Engineer: A helix of our target, an SRPBCC family protein, presents a phenylalanine in the middle of the binding site.

The target sequence is: MYDFTIQGLFNASLTQVYEAFIRPEIIIKWCAPGNLSVSQFHAQVQEGGSYQMVLQSPDGFQQTIVGTYQCIERHDSLSYTWRWEDTNDVSKVDISFSEKANGTTAISLSQRGFNSKNDMLQQQFSWMACLEKLSLVLKDDYHMVSESVKHIFAEEGTHIPA

The starting minibinder is: PPFPDAFNFFERIFEFFLKFAEEVLKKYNLNVDDPEDVRIIKRLAKEYVEEHFDELIDEELSEEEEEELKRILSRALKNLIIAVIKIDKKEKQ

The two are predicted to dock like this:
């Protein structure tokens, strides 16, 4: 069984970052990798509530993600199940949010339950592409790093991107 | 599950990147905890994306869109190389 964790830092408030994972009008702007888009997002944002996210290619072809919210702690954490609608390969997403100095917000995003290393790596790759879009939506310079290289980012002595 | 042609495009980028990350793993003995080795990974990722951009992206983009996409892809490839190295180290322990 395979899992991954992504550490992220956004030059945006805790409320802004947290609400970007909840509000449909924000999710549709960022929650698809590369040149894909979210054409629809529907959710009952409560524990046990379901969500549906429709991804669309530039050619108009669609595929749907579905899941169920497991934990919602406003401005602290969010967890939900994740699968393609046409499969039974279920994984679990866990996101924690914390306020940092200078009005920035850190996230820790984990996804667990992959039976395939390639599926896990592909999902990690997709999340990083999505989070790049989120950084643009929030108007900051976002650096996406895995947990184990977080210290290397700080040691490069670069200013933390906005 | 099989992906339509448009989703195959994104899957193709991932497969190119994974193949390169595995080549880097085999060709170099890199420690992702060493800042100099991370700088090497960053350079290799950037060079690969610059050199292969037209193979990766078959779309007409403005200069600004192309440069932004190159930056995004370079970071994504860097992180994938790091992930592949970490998994390999863990599996050999």
């Amino acid at each position: 069984m395979y899992d991954f964790t992504i550490q992220g830092l956004f030059n945006a408030s805790l409320t802004q970052v947290y609400e970007a994972f909840i509000r449909p009008e924000i999710i549709i702007k960022w929650c698809a990798p590369g040149n894909l888009s979210v054409s629809q997002f529907h959710a009952q944002v409560q524990e046990g509530g379901s969500y549906q996210m429709v991804l669309q290619s530039p050619d108009g072809f669609q595929q749907t993600i579905v899941g169920t919210y497991q934990c919602i702690e406003r401005h602290d954490s969010l967890s939900y199940t994740w699968r393609w609608e046409d499969t039974n390969d279920v994984s679990k997403v866990d996101i924690s949010f914390s306020e940092k100095a200078n009005g920035t917000t850190a996230i820790s995003l984990s996804q667990r339950g992959f039976n395939s290393k390639n599926d896990m790596l592909q999902q990690q790759f997709s999340w990083m592409a999505c989070l790049e879009k989120l950084s643009l939506v929030l108007k900051d310079d976002y650096h996406m790093v895995s947990e184990s290289v977080k210290h290397i980012f700080a040691e490069e002595g670069t200013h933390i991107p906005a | 599950p099989p992906f339509p042609d448009a989703f195959n495009f994104f899957e193709r980028i991932f497969e190119f990147f994974l193949k390169f990350a595995e080549e880097v793993l085999k060709k170099y003995n890199l420690n992702v905890d060493d800042p100099e080795d991370v700088r090497i990974i960053k350079r290799l990722a950037k060079e690969y994306v610059e050199e292969h951009f037209d193979e990766l992206i078959d779309e007409e983009l403005s200069e600004e869109e192309e440069e932004e996409l190159k930056r995004i892809l370079s970071r994504a490839l860097k992180n994938l190389i790091i992930a592949v190295i970490k998994i390999d180290k863990k599996e050999k322990q």

How do they meet?

Analyst: All structures and outcomes here are computed predictions about the interface, not measurements. That residue, target Phe125, is surrounded by binder Phe10, Ile13, Phe14 and Phe17 from helix 1 and Ala76 from helix 3. Each round is compared with the parent, the best design so far.

Engineer: What do the binder replacements Pro4Ser, in the opening loop, and Arg75Lys, in helix 3, do?

Analyst: They are predicted to be tolerated, without gain, so the parent stays. Lys75 loses arginine's salt bridge to target Glu132, while Ser4 grazes target Gln63. The binder shifts and its Phe3 reaches target Gln122, possibly compensating.

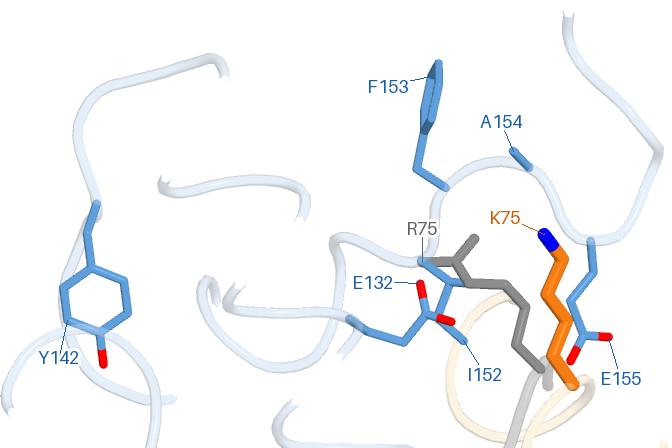
Arg75Lys near target Glu132 and Tyr142, with the old side chain gray, the new one orange and target residues blue. In every panel, a dashed line is a polar contact in that particular model; the text goes by what most predictions agree on, which may be fewer bonds.

Engineer: What about Phe7Tyr in the loop, Phe14Leu in helix 1 and Ile72Ala in helix 3?

Analyst: This is predicted to diminish binding sharply and is dropped. In the parent, Phe7 lies against target Leu36, Leu55 and Gln63, Phe14 against Leu121, Gln122 and Phe125, and Ile72 against Glu132. The variant cannot be placed reliably, so the cause stays open.

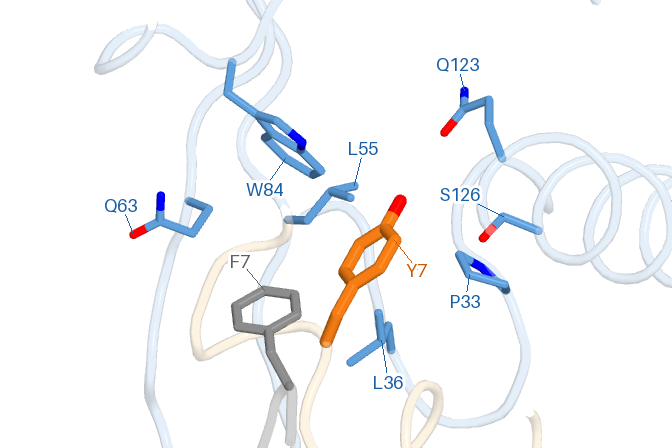
Phe7Tyr with target Leu36, Leu55, Gln63 and Trp84.

Engineer: And the loop replacements Ala6Pro and Glu59Val, with Glu50Asp in helix 2?

Analyst: Together they are predicted to be damaging, and the parent stands. Ala6 only brushes target Ser57 and Asp59, Glu59 brushes Asn35, and Glu50 has no lasting contact. With the variant's position uncertain, these light contacts explain little.

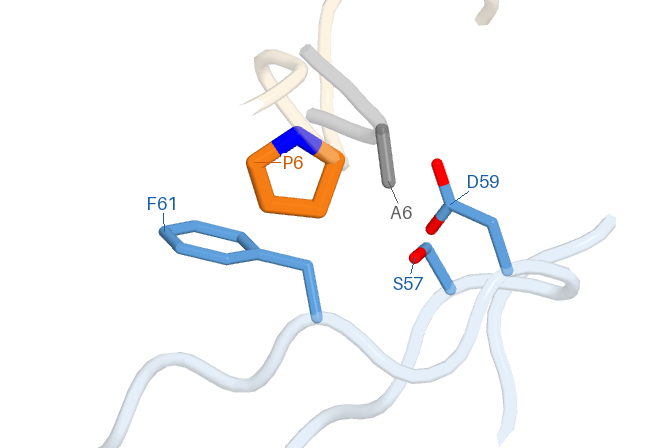
Ala6Pro beside target Ser57, Asp59 and Phe61.

Engineer: How do Pro35Ala in helix 2 and Glu91Asp in helix 3 fare?

Analyst: The prediction is that they are merely tolerated, so neither is kept. Binder position 35 holds no target residue either way. Although the binder moves, Asp91 preserves the salt bridge to target Lys117, suggesting that either acid serves.

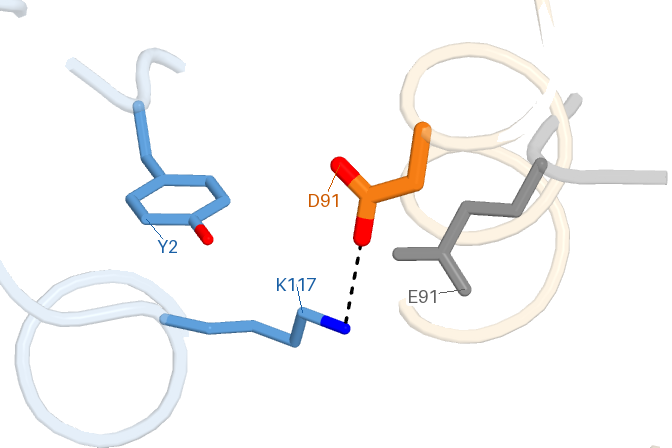
Glu91Asp with target Tyr2 and Lys117.

Engineer: What comes of Phe10Val in helix 1 with Glu68Leu in helix 3?

Analyst: The pair is predicted to diminish binding and is set aside. Phe10 rests on target Pro33, Phe125 and Ser126, whereas valine scarcely reaches Pro33 and Ser126. Position 68 trades target Leu136 for Val145 as the binder shifts. Losing the broad aromatic surface plausibly hurts, though either replacement could be responsible.

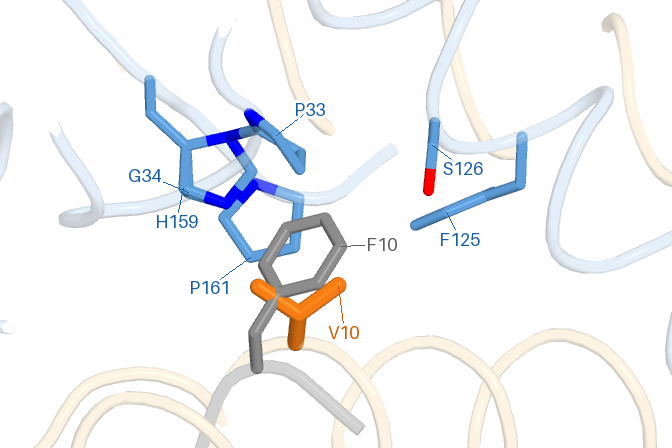
Phe10Val among target Pro33, Phe125 and Ser126.

Engineer: Suppose Arg75Lys comes with Phe3Thr and Pro4Leu in the opening loop?

Analyst: That round is predicted to be neutral, leaving the parent in place. Neither new loop residue engages the target steadily. This time, in a shifted arrangement, Lys75 does pair with target Glu132. Similar outcomes with and without that bridge suggest it is not decisive.

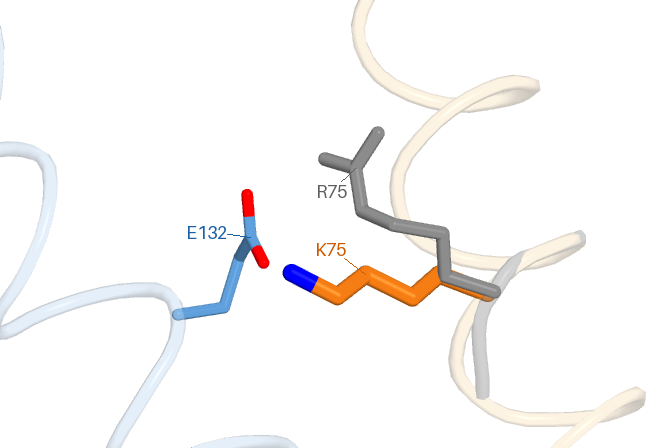
Arg75Lys and target Glu132, with the old binder overlaid on the new pose.

Engineer: What about Phe14His with the loop replacement Val32Ile?

Analyst: They are predicted to be severely damaging and are discarded. No dependable arrangement emerges. Since binder Val32 has no persistent target contact, the likelier culprit is the smaller, polar histidine facing hydrophobic target Leu121 and Phe125.

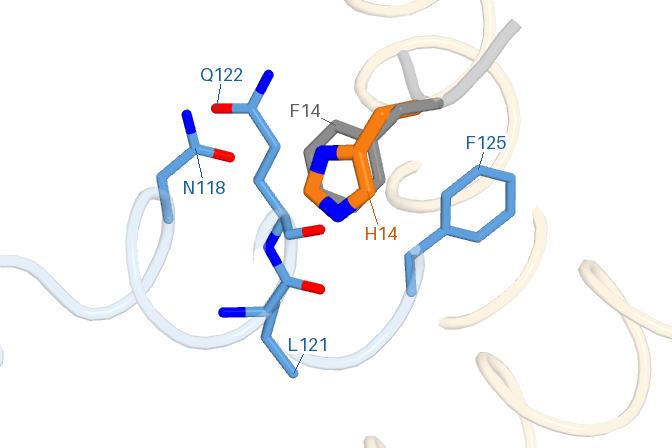
Phe14His facing target Leu121, Gln122 and Phe125.

Engineer: What happens with Phe7Tyr and Glu68Asp?

Analyst: They are predicted to boost binding greatly, and this becomes the parent. Tyr7 leaves target Leu36 and Leu55 for Trp84 and Gln122, and makes a backbone hydrogen bond to Gln63. The shorter Asp68 stays against target Leu136. The binder resettles, bringing its Leu69 onto target Gly34 and its Ile72 onto Ala129 and Lys133. Neither replacement earns sole credit, but the earlier loss involving Phe7Tyr now points toward Phe14Leu or Ile72Ala.

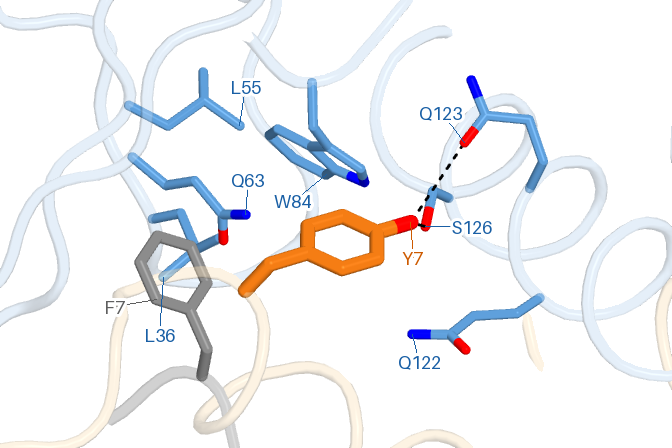
Phe7Tyr with target Gln63, Trp84 and Gln122.

Engineer: And Ala6Pro with Phe17Ala in helix 1 and Ala83Glu in helix 3?

Analyst: This combination is predicted to be advantageous and is carried forward. Glu83 lies against target Gln124, which alanine only skims, and Ala17 still meets target Phe125 without a ring. Pro6 gives up contacts with target Gln56, Ser57 and Gln62. Glutamate's longer reach may help, but its effect is not isolated.

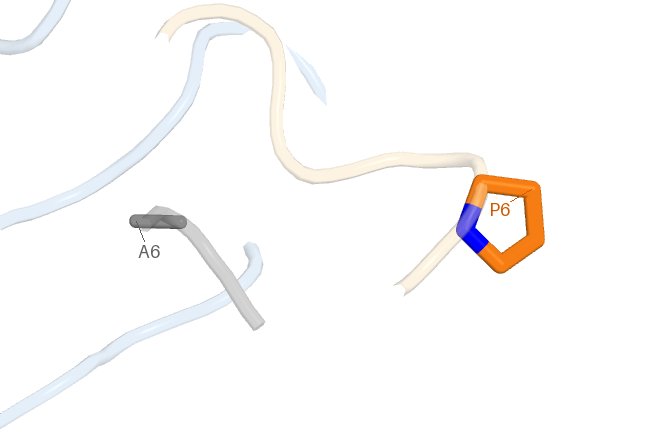
Ala6Pro, with the old binder overlaid on the new pose and no target residue near enough to draw.

Engineer: How do Leu69Val and Glu91Tyr, both in helix 3, fare?

Analyst: Binding is predicted to diminish, so the parent stays. Valine loses leucine's hold on target Gly34 and just brushes Met144. Tyr91 exchanges the salt bridge to target Lys117 for a faint touch on Tyr2. Lost reach or lost charge apparently outweighs binder Tyr7's added packing against target Gln63.

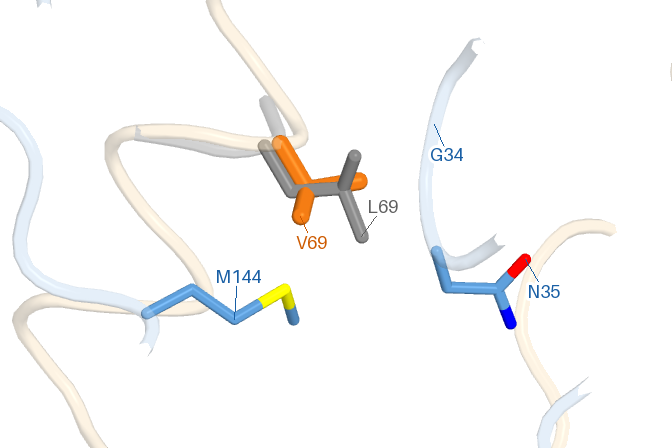
Leu69Val near target Gly34, Asn35 and Met144.

Engineer: What do Glu11Leu in helix 1 and Asp68Ser do?

Analyst: They are predicted to be damaging, and neither is kept. Position 11 grazes target Gln122 either way. Asp68, however, nestles against target Leu136, Tyr142 and His143, hydrogen bonding to the histidine's backbone and side chain. The short, uncharged serine retains only a light touch on Leu136, which probably explains the loss.

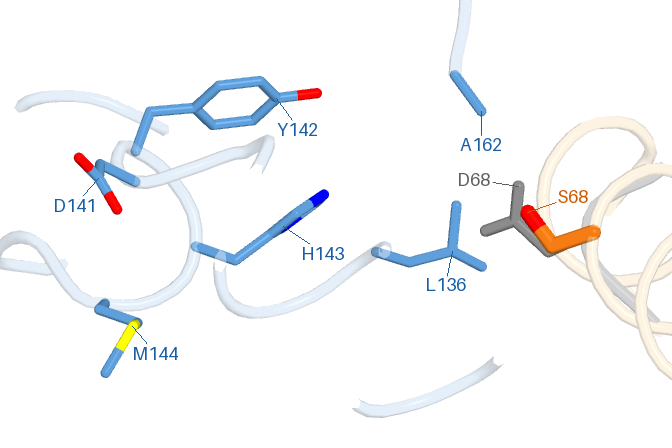
Asp68Ser beside target Leu136, Tyr142 and His143.

Engineer: What about Phe9Pro in helix 1 and Arg71Phe in helix 3?

Analyst: The pair is predicted to boost binding, giving a new parent. Position 9 moves from target Asn35 and Pro58 to Leu36, Ser57 and Phe61, and proline often suits the start of a helix. Phe71 rests on target Leu136, which arginine hardly reaches. Better hydrophobic packing at either position could account for the gain.

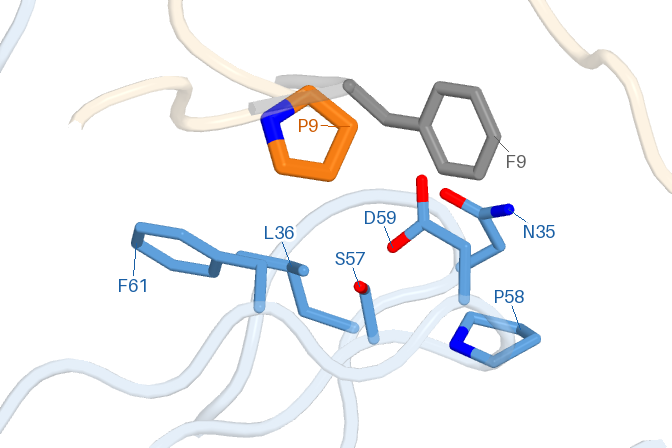
Phe9Pro among target Leu36, Ser57 and Phe61.

Engineer: And Phe14Tyr with Glu64Asp and Leu69Gln in helix 3?

Analyst: That round is predicted to diminish binding steeply and is dropped. In the parent, Glu64 lies against target His143 and Leu69 against Gly34. Tyrosine's hydroxyl may fit poorly beside target Leu121 and Phe125, but the variant's placement is too uncertain to assign blame.

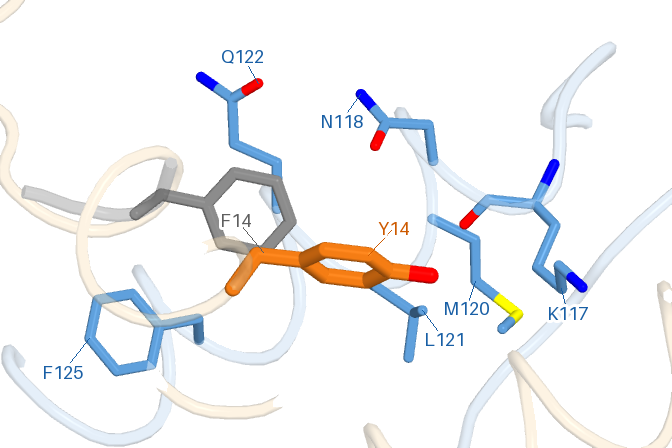
Phe14Tyr near target Leu121, Gln122 and Phe125, with the variant overlaid on the earlier design's pose.

Engineer: What comes of Phe14Met with Glu59Val?

Analyst: They are predicted to be strongly damaging, so the parent stands. Met14 keeps target Gln122 and Phe125 but loses Leu121, which binder Leu18 and Val84 now touch. Val59 keeps target Pro58 but lacks glutamate's hydrogen bond to Asn35, and binder Phe10 loses target Ala129. Every round altering Phe14 fares much worse, suggesting a need for its rigid, nonpolar ring, though it never changes alone.

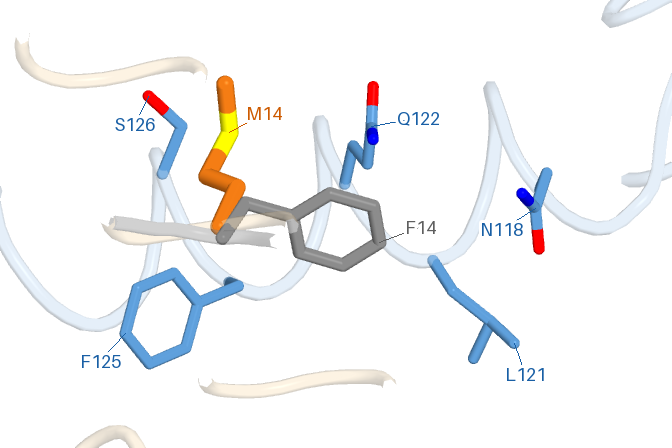
Phe14Met with target Leu121, Gln122 and Phe125.

Engineer: How about Asn8Val in the opening loop with Ala17Val?

Analyst: These are predicted to diminish binding and are set aside. Val8 adds target Leu36 and Gln63 to the existing Phe61 contact, and Val17 stays on target Phe125, yet binder Phe10 again loses target Ala129. The branched side chains may nudge helix 1 out of register, though the contacts do not settle this.

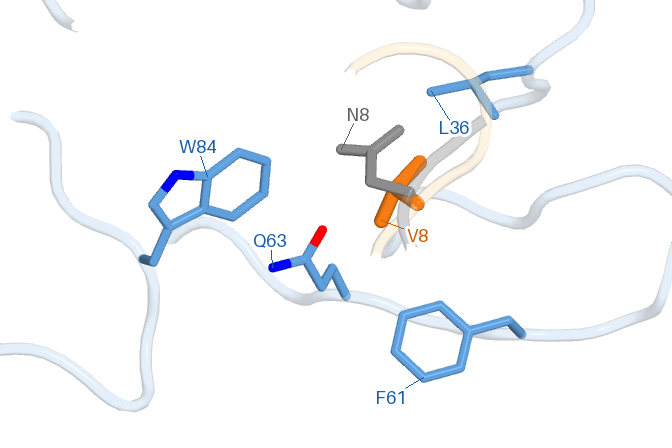
Asn8Val near target Leu36, Phe61 and Gln63.

Engineer: Which design comes out best?

Analyst: The one carrying Ala6Pro, Phe7Tyr, Phe9Pro, Phe17Ala, Glu68Asp, Arg71Phe and Ala83Glu. It is predicted to bind far better than the start, with a confidently modelled interface.

Its sequence is: PPFPDPYNPFERIFEFALKFAEEVLKKYNLNVDDPEDVRIIKRLAKEYVEEHFDELIDEELSEEEEEDLKFILSRALKNLIIEVIKIDKKEKQ

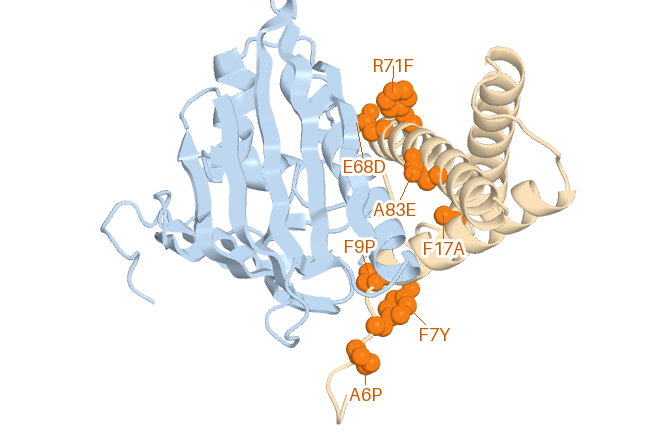
The final complex, with the target pale blue, the binder pale orange and side chains differing from the start as orange spheres.

Engineer: What does this target want from a binder?

Analyst: The predictions favor a hydrophobic core around target Phe125 and Leu121, built from binder Phe10 and Phe14 with Ile13, Ala76 and Leu80, while alanine suffices at 17. Beside it, they favor binder Pro9 against target Leu36 and Phe61, Leu69 against Gly34, and Phe71 and Ile72 against Leu136. Binder acids line the edges: Asp68 hydrogen bonds to target His143 and Glu59 to Asn35, Glu83 meets Gln124, and Glu91 pairs with Lys117. With the caution that these replacements come in groups, the predictions argue against replacing Phe14, shrinking Phe10 or Leu69, or removing the acids at binder positions 59, 68 and 91.